Shaping a nanobody against a glutaredoxin domain

The surface this nanobody covered belongs to a glutaredoxin domain-containing protein from Gammaproteobacteria. It took in a cysteine-bearing turn, several loops, and a helix displaying both aromatic and charged side chains. All structures and binding outcomes here came from computation, and none was measured.

Target sequence: MNKTSPRVTLYSTRQCGYCRQAKAFLQKKKVPFAEYDVERNRRAFNEFHRAGGRGVPLIVIGNRSFNGFQPKQLEKALRAAGFNV

Starting nanobody: QVQLQESGGGLVQAGGSLRLSCAASGGNFILLYLAWFRQAPGKAREFAAGITVSTGRTDYEDSVKGRFTISRDNAKNTMYLQMNSLKPEDTAVYYCAALVIILTPTDPLPDIKLYWGKGTQVTVSS

Modelled complex:
């Protein structure tokens, strides 16, 4: 699955309730993802900004970015990207 | 509504110094992370310096290390960028950016938003 699945990235901070919900959603659906704390990693902050982040959480699936945690939208996007969710 | 206001830009000769300020105001918020970005003509907006509010830890883009210093005054919700040994390639619009917790009494989970200032021009002449 890794070679055919796009990368999923969660940009977050520690003080973020919706980030915790987004993380729990991805874990429950068994979607592999990387998580970066945007206030602790300069490179992650640059990537977050360049991906169009206006706040956290920001969820990036391949080349598409999703501001905020909206479970119906995220589920649809993950299915379109080939994840079984 | 959080507003960021930059000041301190201007024209300076190479080798000179400038100090930029960024004041945050508006509503109930907690600052998490403060940064300066810059945008040279025809180029993308790029990170220059940042500071993590809770720890005071700073980070710098390589081309400004040793010349630029980011700092803040907790009491005034203000951050500063001291720019020394300025070079013509430092010419850019400088933007402050803040990642903040927005405190809304009716929301059980606070929003965390990125805000930008309008920018201040720095021009370094030969």
């Amino acid at each position: 699955m890794n070679k055919t699945s796009p990368r999923v990235t969660l940009y977050s901070t520690r003080q973020c309730g919706y980030c915790r919900q987004a993380k729990a959603f991805l874990q429950k659906k068994k979607v592999p993802f990387a998580e970066y704390d945007v206030e602790r990693n300069r490179r992650a902050f640059n990537e977050f900004h360049r991906a169009g982040g206006r706040g956290v959480p920001l969820i990036v699936i391949g080349n598409r970015s999703f501001n905020g945690f909206q479970p119906k939208q995220l589920e649809k996007a993950l299915r379109a990207a080939g994840f079984n969710v | 509504q959080v507003q960021l206001q930059e000041s301190g830009g201007g024209l300076v000769q190479a080798g000179g110094s400038l100090r930029l300020s960024c004041a945050a105001s508006g509503g109930n918020f907690i600052l998490l992370y403060l940064a300066w970005f810059r945008q040279a003509p025809g180029k993308a907006r790029e990170f220059a310096a940042g500071i993590t509010v809770s720890t005071g830890r700073t980070d710098y883009e390589d081309s400004v290390k040793g010349r630029f210093t980011i700092s803040r005054d907790n009491a005034k919700n203000t951050m500063y960028l001291q720019m020394n040994s300025l070079k013509p390639e430092d010419t850019a619009v400088y933007y402050c950016a803040a990642l903040v917790i927005i405190l809304t009494p009716t929301d059980p989970l606070p929003d965390i938003k990125l805000y930008w200032g309008k920018g201040t021009q720095v021009t370094v002449s030969s």

Residues are numbered sequentially along each chain, not by an antibody scheme. At the start, the binder's third hypervariable loop, CDR3, ran past the target's Cys16, Tyr18, Arg54 and Val56, while aromatic framework residues covered the target's helix around Phe45 and His49. Every change was made in the binder and judged against the working design, the best one up to that point.

Step 1. In CDR3, Asp111 went to Asn and Leu114 to Gly. Asp111 had grazed the target's Tyr18, while Leu114 had packed against its Phe45, Phe48 and Arg54 and shared a backbone hydrogen bond with Arg54. With these changes in place, the binder was predicted to bind far worse. No reliable pose emerged. Glycine probably left the aromatic patch uncovered, though the lost charge may also have mattered.

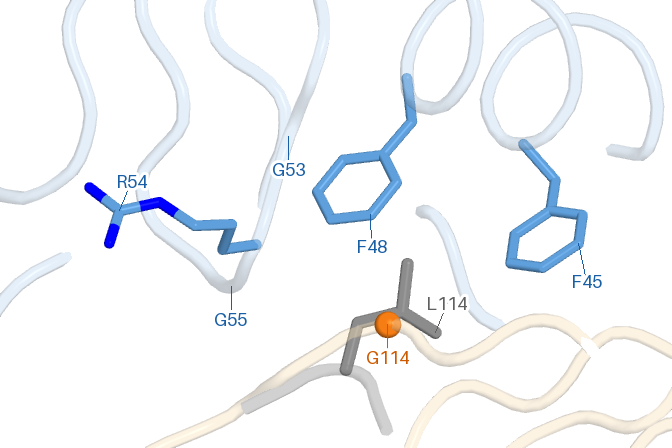
Leu114 to Gly near target Phe45, Phe48 and Arg54, with the old side chain gray, the new one orange and target residues blue. Each close-up shows one of several predicted models, with close polar atoms joined by dashes; the description keeps to bonds found in a majority of the models.

Step 2. Asp59 to Glu in CDR2 came with Leu99 to Thr, Leu109 to Ile and Ile112 to Trp in CDR3. On the target, Asp59 had formed a salt bridge with Arg42, Leu99 had brushed Thr13 and Val38, Leu109 had covered Gly17 and Tyr18, and Ile112 had met Cys16 and Val56. The set seemed to hurt predicted binding badly, leaving no dependable pose. Tryptophan may have been too bulky for its site.

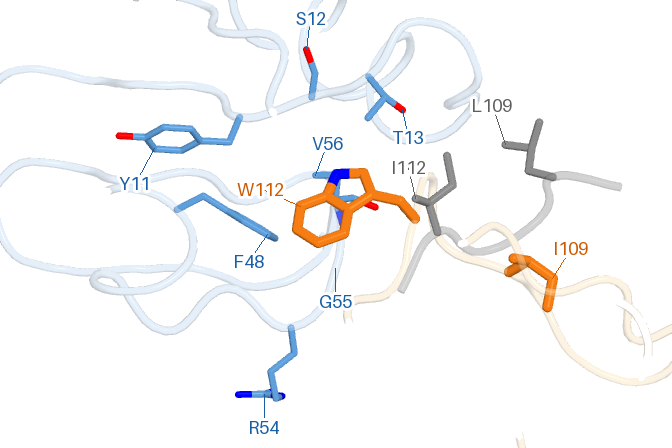
Ile112 to Trp and Leu109 to Ile, overlaid on the working design's pose, with target Thr13, Phe48 and Val56.

Step 3. Leu32 in CDR1 went to Tyr, alongside Asp107 to Met, Ile112 to Leu and Lys113 to Asp. Ile112 had packed on the target's Cys16 and Val56, while the others had only skimmed it. This variant's computed binding was much weaker than the working design's. Leu112 kept those contacts and Tyr32 gained a hydrogen bond to the target's Glu39, although binder Thr52 lost its bond to that residue's backbone. The contacts did not explain so large a drop.

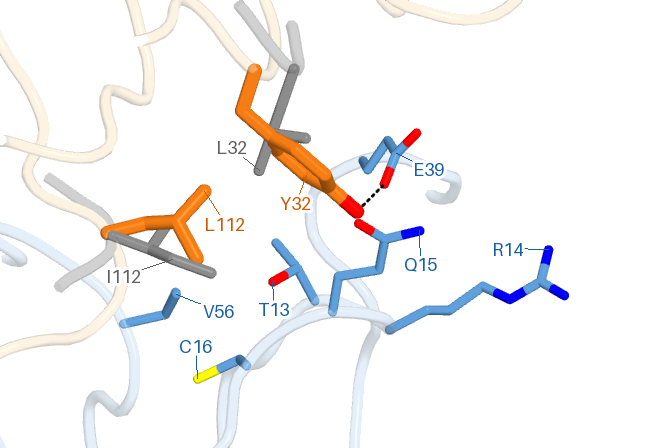
Ile112 to Leu and Leu32 to Tyr, with target Thr13, Cys16, Glu39 and Val56.

Step 4. The changes were Leu99 to Thr and Leu109 to Tyr. Leu99 had lain loosely by the target's Thr13 and Val38, and Leu109 against its Gly17 and Tyr18. Modelled target engagement fell sharply, and the complex could not be placed with confidence. This failure shared Thr99 with step 2, suggesting that a small polar residue fitted poorly there, but position 109 had changed both times too.

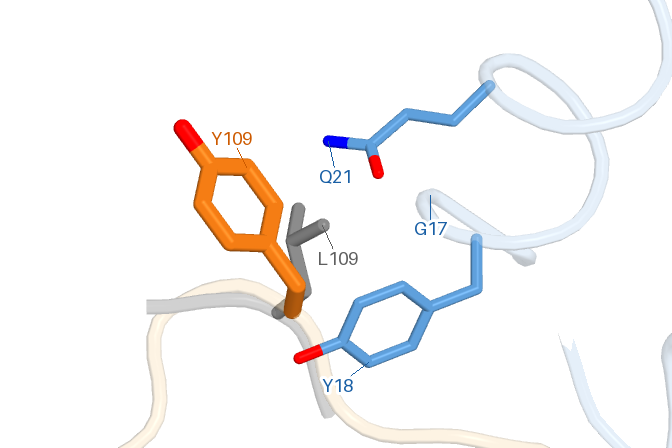
Leu109 to Tyr, overlaid on the working design's pose, near target Gly17, Tyr18 and Gln21.

Step 5. Thr52 went to Ile in CDR2, and Ile101 to Arg in CDR3. Thr52 had hydrogen-bonded to the backbone of the target's Glu39, and Ile101 had just reached its Gln15. In the presence of both changes, predicted binding was enhanced, and this became the working design. Ile52 packed against the target's Glu39 and Arg40, while Arg101 hydrogen-bonded to its Gln15 backbone. Arginine's reach suits an exposed loop carbonyl, though either change could have supplied the gain.

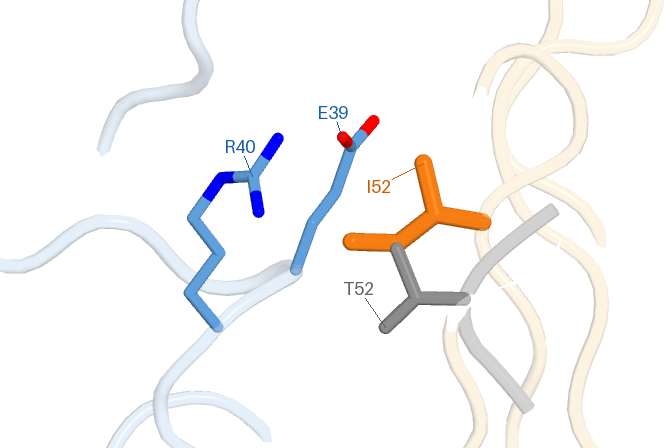
Thr52 to Ile beside target Glu39 and Arg40.

Step 6. Tyr33 to Arg in CDR1 joined Pro108 to Asp, Leu109 to Gln and Pro110 to Val. On the target, Tyr33 had covered Glu39 and Phe45, Leu109 now only grazed Tyr18, and Pro110 rested on Gly55 and Val56. Pro108 had no lasting contact. Once these changes were made, the modelled interaction was strengthened, and all four were carried forward. Arg33 bonded to the target's Glu39 backbone while still covering Phe45, and Val110 kept proline's contacts. Gln109 hydrogen-bonded to the target's Tyr18, spread over Gly68, Phe69 and Gln70, and paired backbones with Phe69. Removing two prolines may have let CDR3 settle along this additional surface.

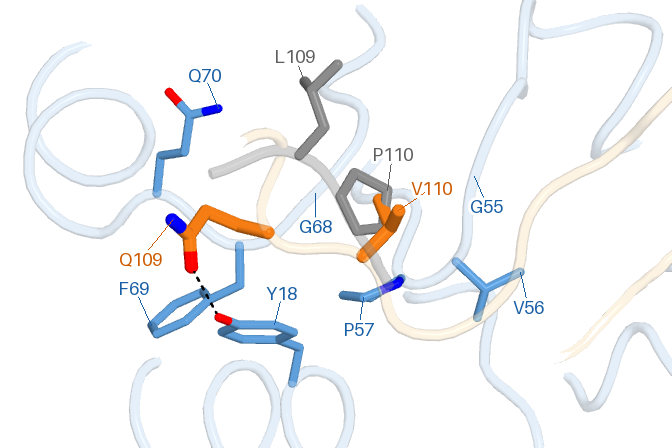
Pro110 to Val and Leu109 to Gln, with target Tyr18, Gly55, Val56 and Phe69.

Step 7. Gln109 went to Leu and Ile112 to Ala. Gln109 had held the target's Tyr18 and its Gly68 to Gln70 stretch, while Ile112 now packed on Thr13 and Val56. With the pair in place, the binder was expected to bind about equally well, and the working design stayed. The side-chain bond to the target's Tyr18 vanished, but both positions kept their backbone bonds, to its Phe69 and Val56. Those bonds plausibly mattered more than these particular side chains.

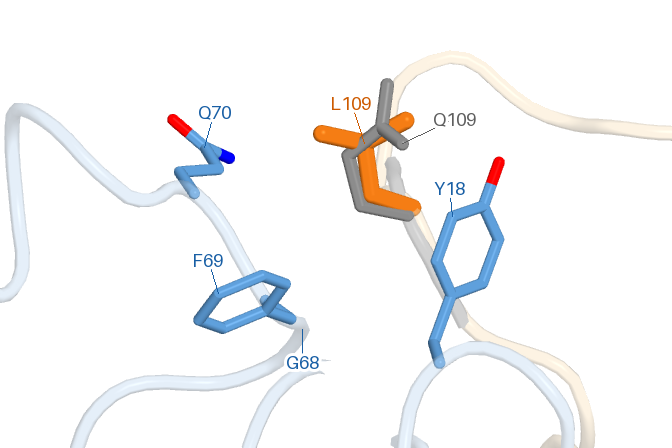
Gln109 to Leu among target Tyr18, Gly68, Phe69 and Gln70.

Step 8. This step combined Ala35 to Gln, Arg101 to Tyr, Asp111 to Leu and Leu114 to Val. On the target, Ala35 had brushed Phe45, Arg101 had bonded to the Arg14 and Gln15 backbone, Asp111 now bonded to the Gly17 and Tyr18 backbone, and Leu114 covered Phe45 and Phe48. The changes seemed to damage predicted binding severely, with no convincing pose. Aspartate suits the free backbone amides at the start of a helix, and leucine's side chain cannot accept their hydrogen bonds, which was one likely cost.

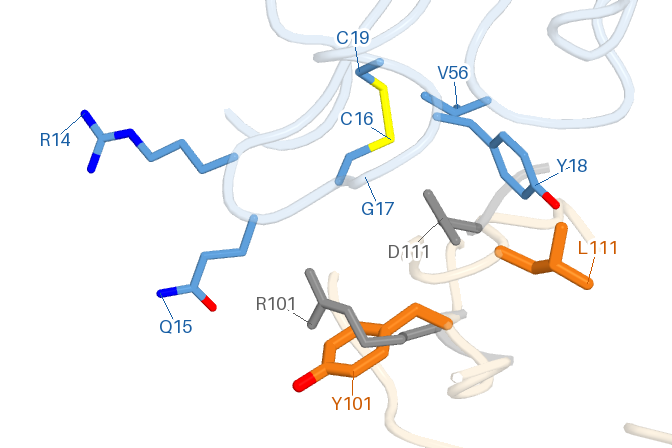
Asp111 to Leu and Arg101 to Tyr, overlaid on the working design's pose, with target Arg14, Gln15, Gly17 and Tyr18.

Step 9. Leu32 went to Pro, Ile52 to Met, Leu99 to Val and Asp111 to Glu. Their respective target partners had been Glu39, Arg40, Val38 with Phe45, and Cys16 through Tyr18 with Val56. The variant's computed binding was far below the working design's, and its pose was uncertain. Glutamate kept the charge but may have overshot the backbone amides, and proline could have distorted CDR1.

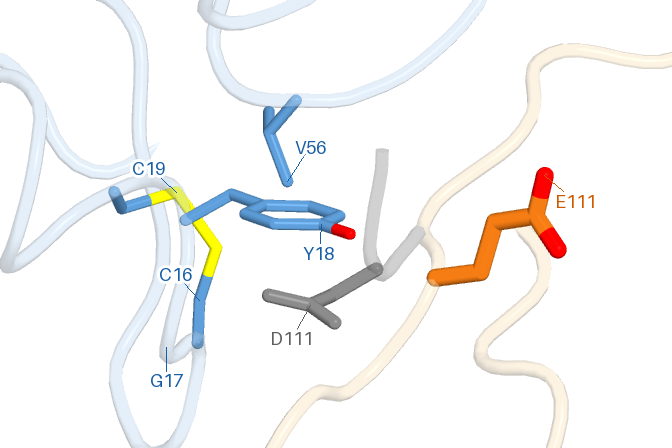
Asp111 to Glu near target Cys16, Gly17 and Tyr18.

Step 10. The changes were Arg33 to His, Ile52 to Lys, Ala97 to Trp and Arg101 to Gln. The arginines had bonded to the target's backbone at Glu39, Arg14 and Gln15, Ile52 had leaned on its Arg40, and Ala97 had skimmed its Phe45. Predicted engagement was greatly reduced, with no trustworthy pose. Shorter replacements for arginine, a positive charge beside the target's Arg40 and crowding by tryptophan were all possible causes.

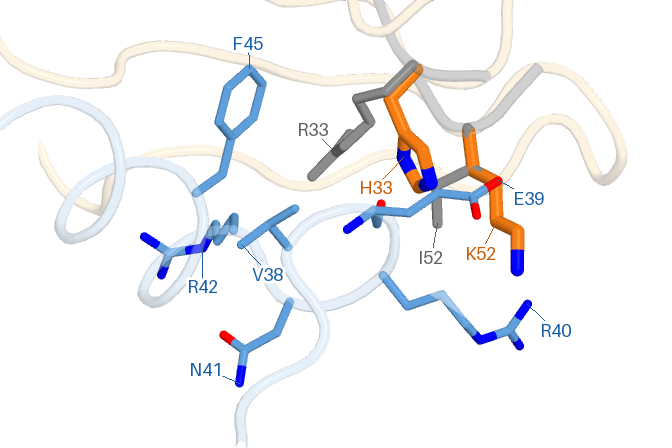
Arg33 to His and Ile52 to Lys, overlaid on the working design's pose, with target Glu39, Arg40 and Phe45.

Step 11. Asp59, which lay against the target's Arg42, went to Gln, and Val110, which sat on its Gly55 and Val56, went to Tyr. In their presence, modelled binding was diminished. Gln59 added a bond to the target's Arg40 backbone, but Tyr110 left Val56 for Asn67 and Gly68. Binder Asp111 lost its bond to the target's Gly17, so the larger ring may have nudged CDR3 out of position.

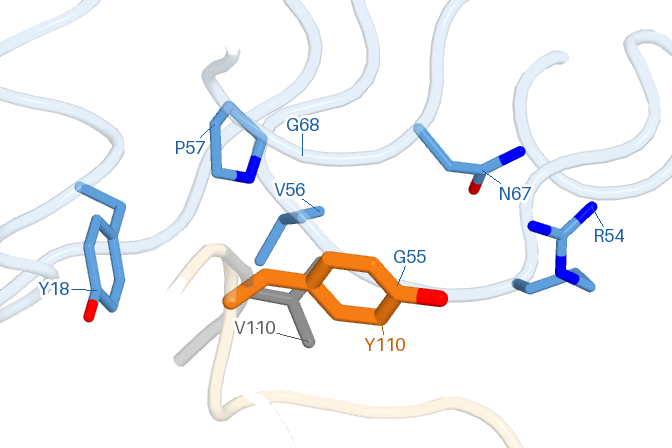
Val110 to Tyr, with target Gly55, Val56, Asn67 and Gly68.

Step 12. Ala35 to Val and Ser54 to Lys accompanied Leu99 to Val and Val110 to Ile. On the target, Ala35 had grazed Phe45 and Ser54 Glu39, while Leu99 had bridged Val38 and Phe45, and Val110 had covered Gly55 and Val56. Once these were made, the predicted interaction was heavily undermined. Val99 no longer reached the target's Val38, Ile110 slid off its Val56, and binder Glu46 lost a salt bridge to its Arg50. Even modest size changes apparently disturbed the fit.

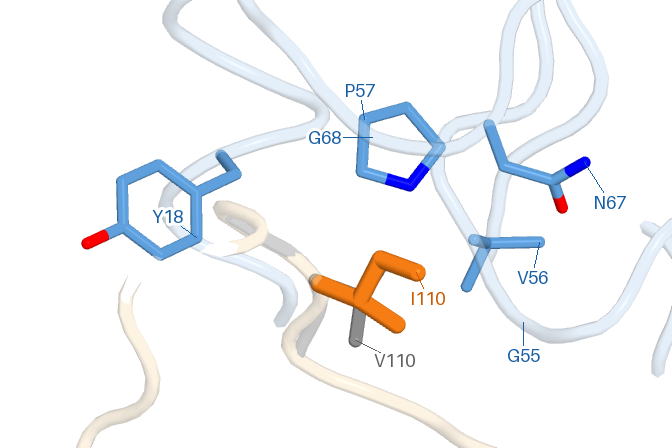
Val110 to Ile near target Gly55, Val56, Asn67 and Gly68.

Step 13. Asp59 went to Tyr, Gln109 to Ile, Val110 to Leu and Lys113 to Trp. On the target, Asp59 had met Arg42, Gln109 Tyr18 and Phe69, and Val110 Gly55 and Val56, while Lys113 had brushed Arg54 and Gly55. With these in place, the binder was expected to bind much worse, and no firm pose appeared. Position 110 had again been enlarged in a losing variant, though never on its own.

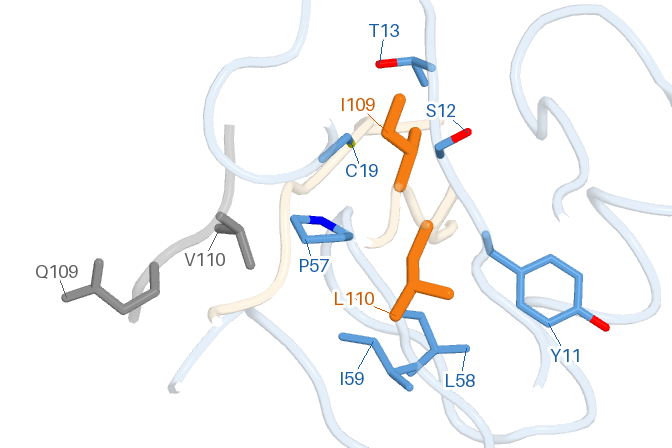
Gln109 to Ile and Val110 to Leu, overlaid on the working design's pose, with target Thr13, Cys19 and Pro57.

Step 14. Asp59 to Ile was paired with Arg101 to Lys. Asp59 had rested on the target's Arg42, and Arg101 had bonded to the backbone of both Arg14 and Gln15. The pair seemed to hurt predicted binding greatly. Ile59 still touched the target's Arg42, but Lys101 held only Gln15, and binder Arg45 and Glu46 lost their grip on target His49 and Arg50. Arginine's forked tip may have spanned the loop better, though the isoleucine could share the blame.

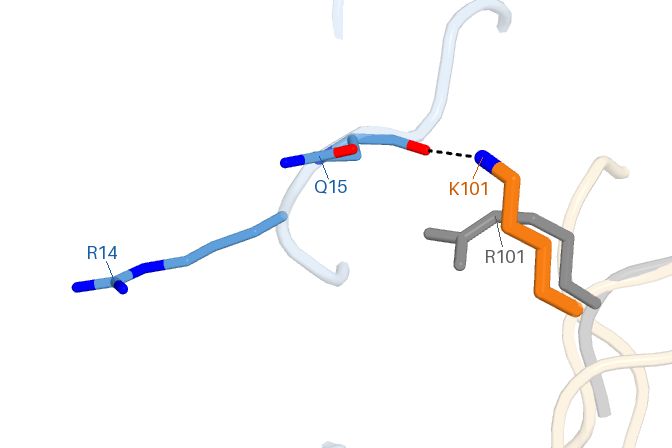
Arg101 to Lys beside target Arg14 and Gln15.

Step 15. Arg33 went to Phe and Leu99 to Ser. Both had packed on the target's Phe45, with Arg33 also bonding to its Glu39 backbone and Leu99 touching its Val38. This variant's computed binding was far weaker than the working design's. Phe33 kept the packing without the hydrogen bond, and Ser99 scarcely reached the target. Losing both a polar anchor and nonpolar cover probably loosened this region.

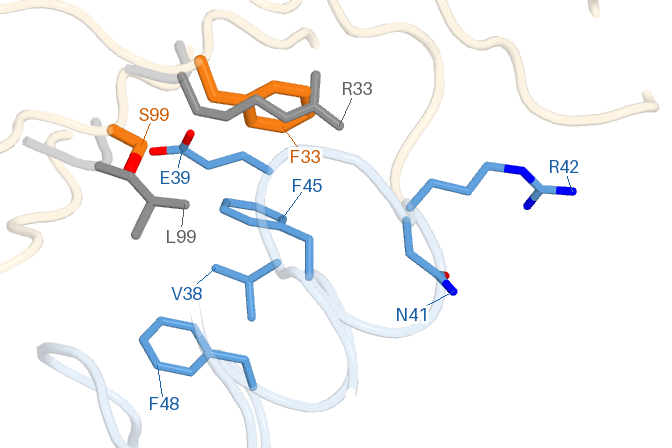
Arg33 to Phe and Leu99 to Ser, with target Val38, Glu39 and Phe45.

Step 16. The changes were Ile52 to Gln, Asp59 to Gln, Arg101 to Phe and Leu114 to Trp. Their target partners had been, in order, Arg40, Arg42, the Arg14 and Gln15 backbone, and Phe45, Phe48 and Arg54. Modelled engagement dropped steeply, and no pose could be relied on. Phenylalanine could not replace arginine's hydrogen bonds, and tryptophan may have overfilled the aromatic patch.

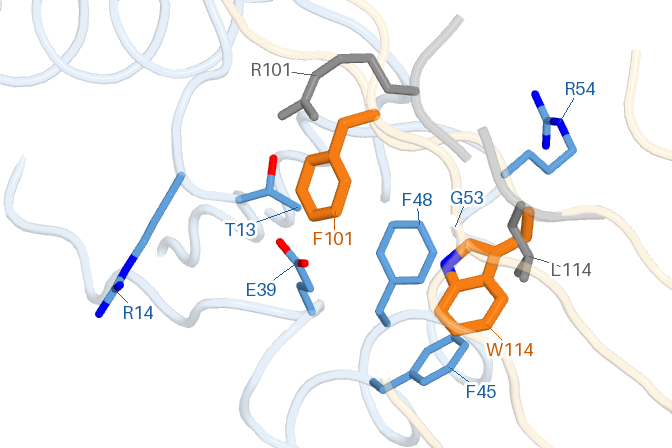
Leu114 to Trp and Arg101 to Phe, overlaid on the working design's pose, with target Arg14, Phe45, Phe48 and Arg54.

Step 17. Leu32 went to Gln, Arg33 to Gly, Ala97 to Ser and Leu114 to Phe. The first two had engaged the target's Glu39, the last three had touched its Phe45, and Leu114 had also met Phe48 and Arg54. In the presence of these changes, predicted binding was much diminished. Phe114 retained leucine's contacts, but Gln32 and Gly33 hardly reached the target, and binder Leu99 left its Val38 and Phe45. The weakened CDR1 contacts looked the likelier cause.

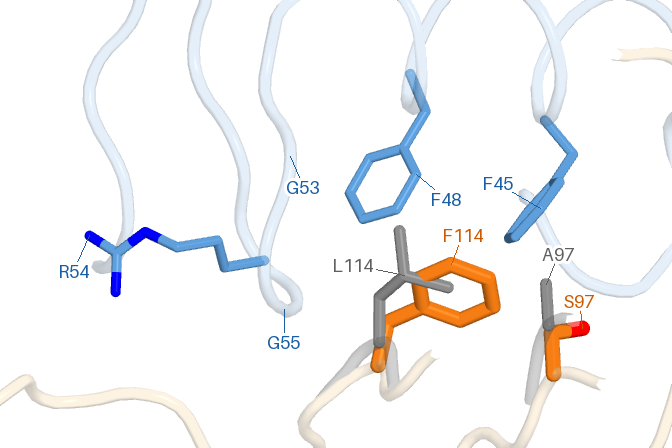
Leu114 to Phe and Ala97 to Ser, with target Phe45, Phe48 and Arg54.

Step 18. Ala35 to Val came with Ser54 to Arg, Asp59 to Glu and Arg101 to Ser. On the target, Ala35 and Ser54 had skimmed Phe45 and Glu39, Asp59 had met Arg42, and Arg101 had held the Arg14 and Gln15 backbone. Once these were made, the computed interaction was weakened. Val35 packed on the target's Phe45, but Ser101 lost contact and the binder's new Arg54 sat near the target's Arg40. Repulsion and missing hydrogen bonds plausibly outweighed the added packing.

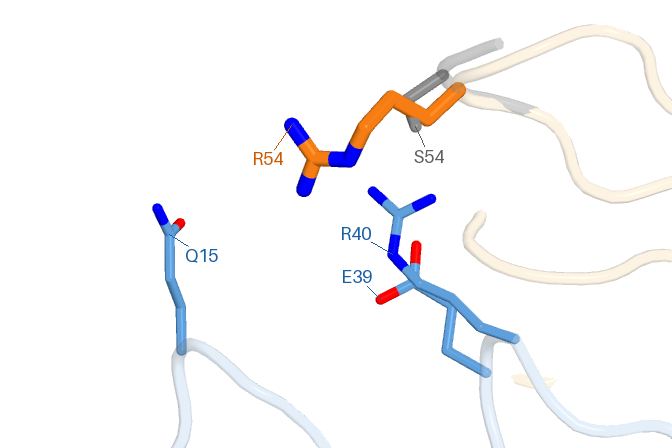
Ser54 to Arg near target Gln15, Glu39 and Arg40.

The best design overall came from step 6 and was predicted to bind far better than the start, with a confidently modelled interface. It carried Tyr33 to Arg, Thr52 to Ile, Ile101 to Arg, Pro108 to Asp, Leu109 to Gln and Pro110 to Val.

Final nanobody: QVQLQESGGGLVQAGGSLRLSCAASGGNFILLRLAWFRQAPGKAREFAAGIIVSTGRTDYEDSVKGRFTISRDNAKNTMYLQMNSLKPEDTAVYYCAALVRILTPTDDQVDIKLYWGKGTQVTVSS

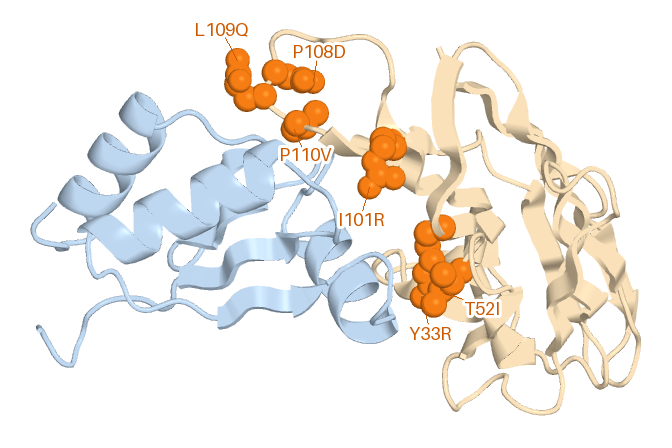
The whole final complex, with the target pale blue, the binder pale orange and side chains that differ from the start as orange spheres.

For this target, the predictions favored a CDR3 whose backbone at 109, 112 and 114 paired with the target's Phe69, Val56 and Arg54. They favored Asp111 against the target's Gly17 and Tyr18 backbone, a compact Val110, and arginines at binder 33 and 101 reaching for target backbone. Leucines at binder 99 and 114 covered the target's Phe45, and Ile52 rested on its Arg40. The unchanged framework residues Phe37, Arg45, Glu46, Phe47 and Trp116 held the target's helix from Arg42 to Arg50.

Binder positions 109 and 112 tolerated leucine and alanine together. The predictions disfavored variants that shrank Leu99, enlarged Val110, replaced Asp59, Asp111 or the arginines at 33 and 101, put tryptophan into CDR3, or brought positive charge near the target's Arg40. Because every step combined changes, these preferences remained inferences about each position.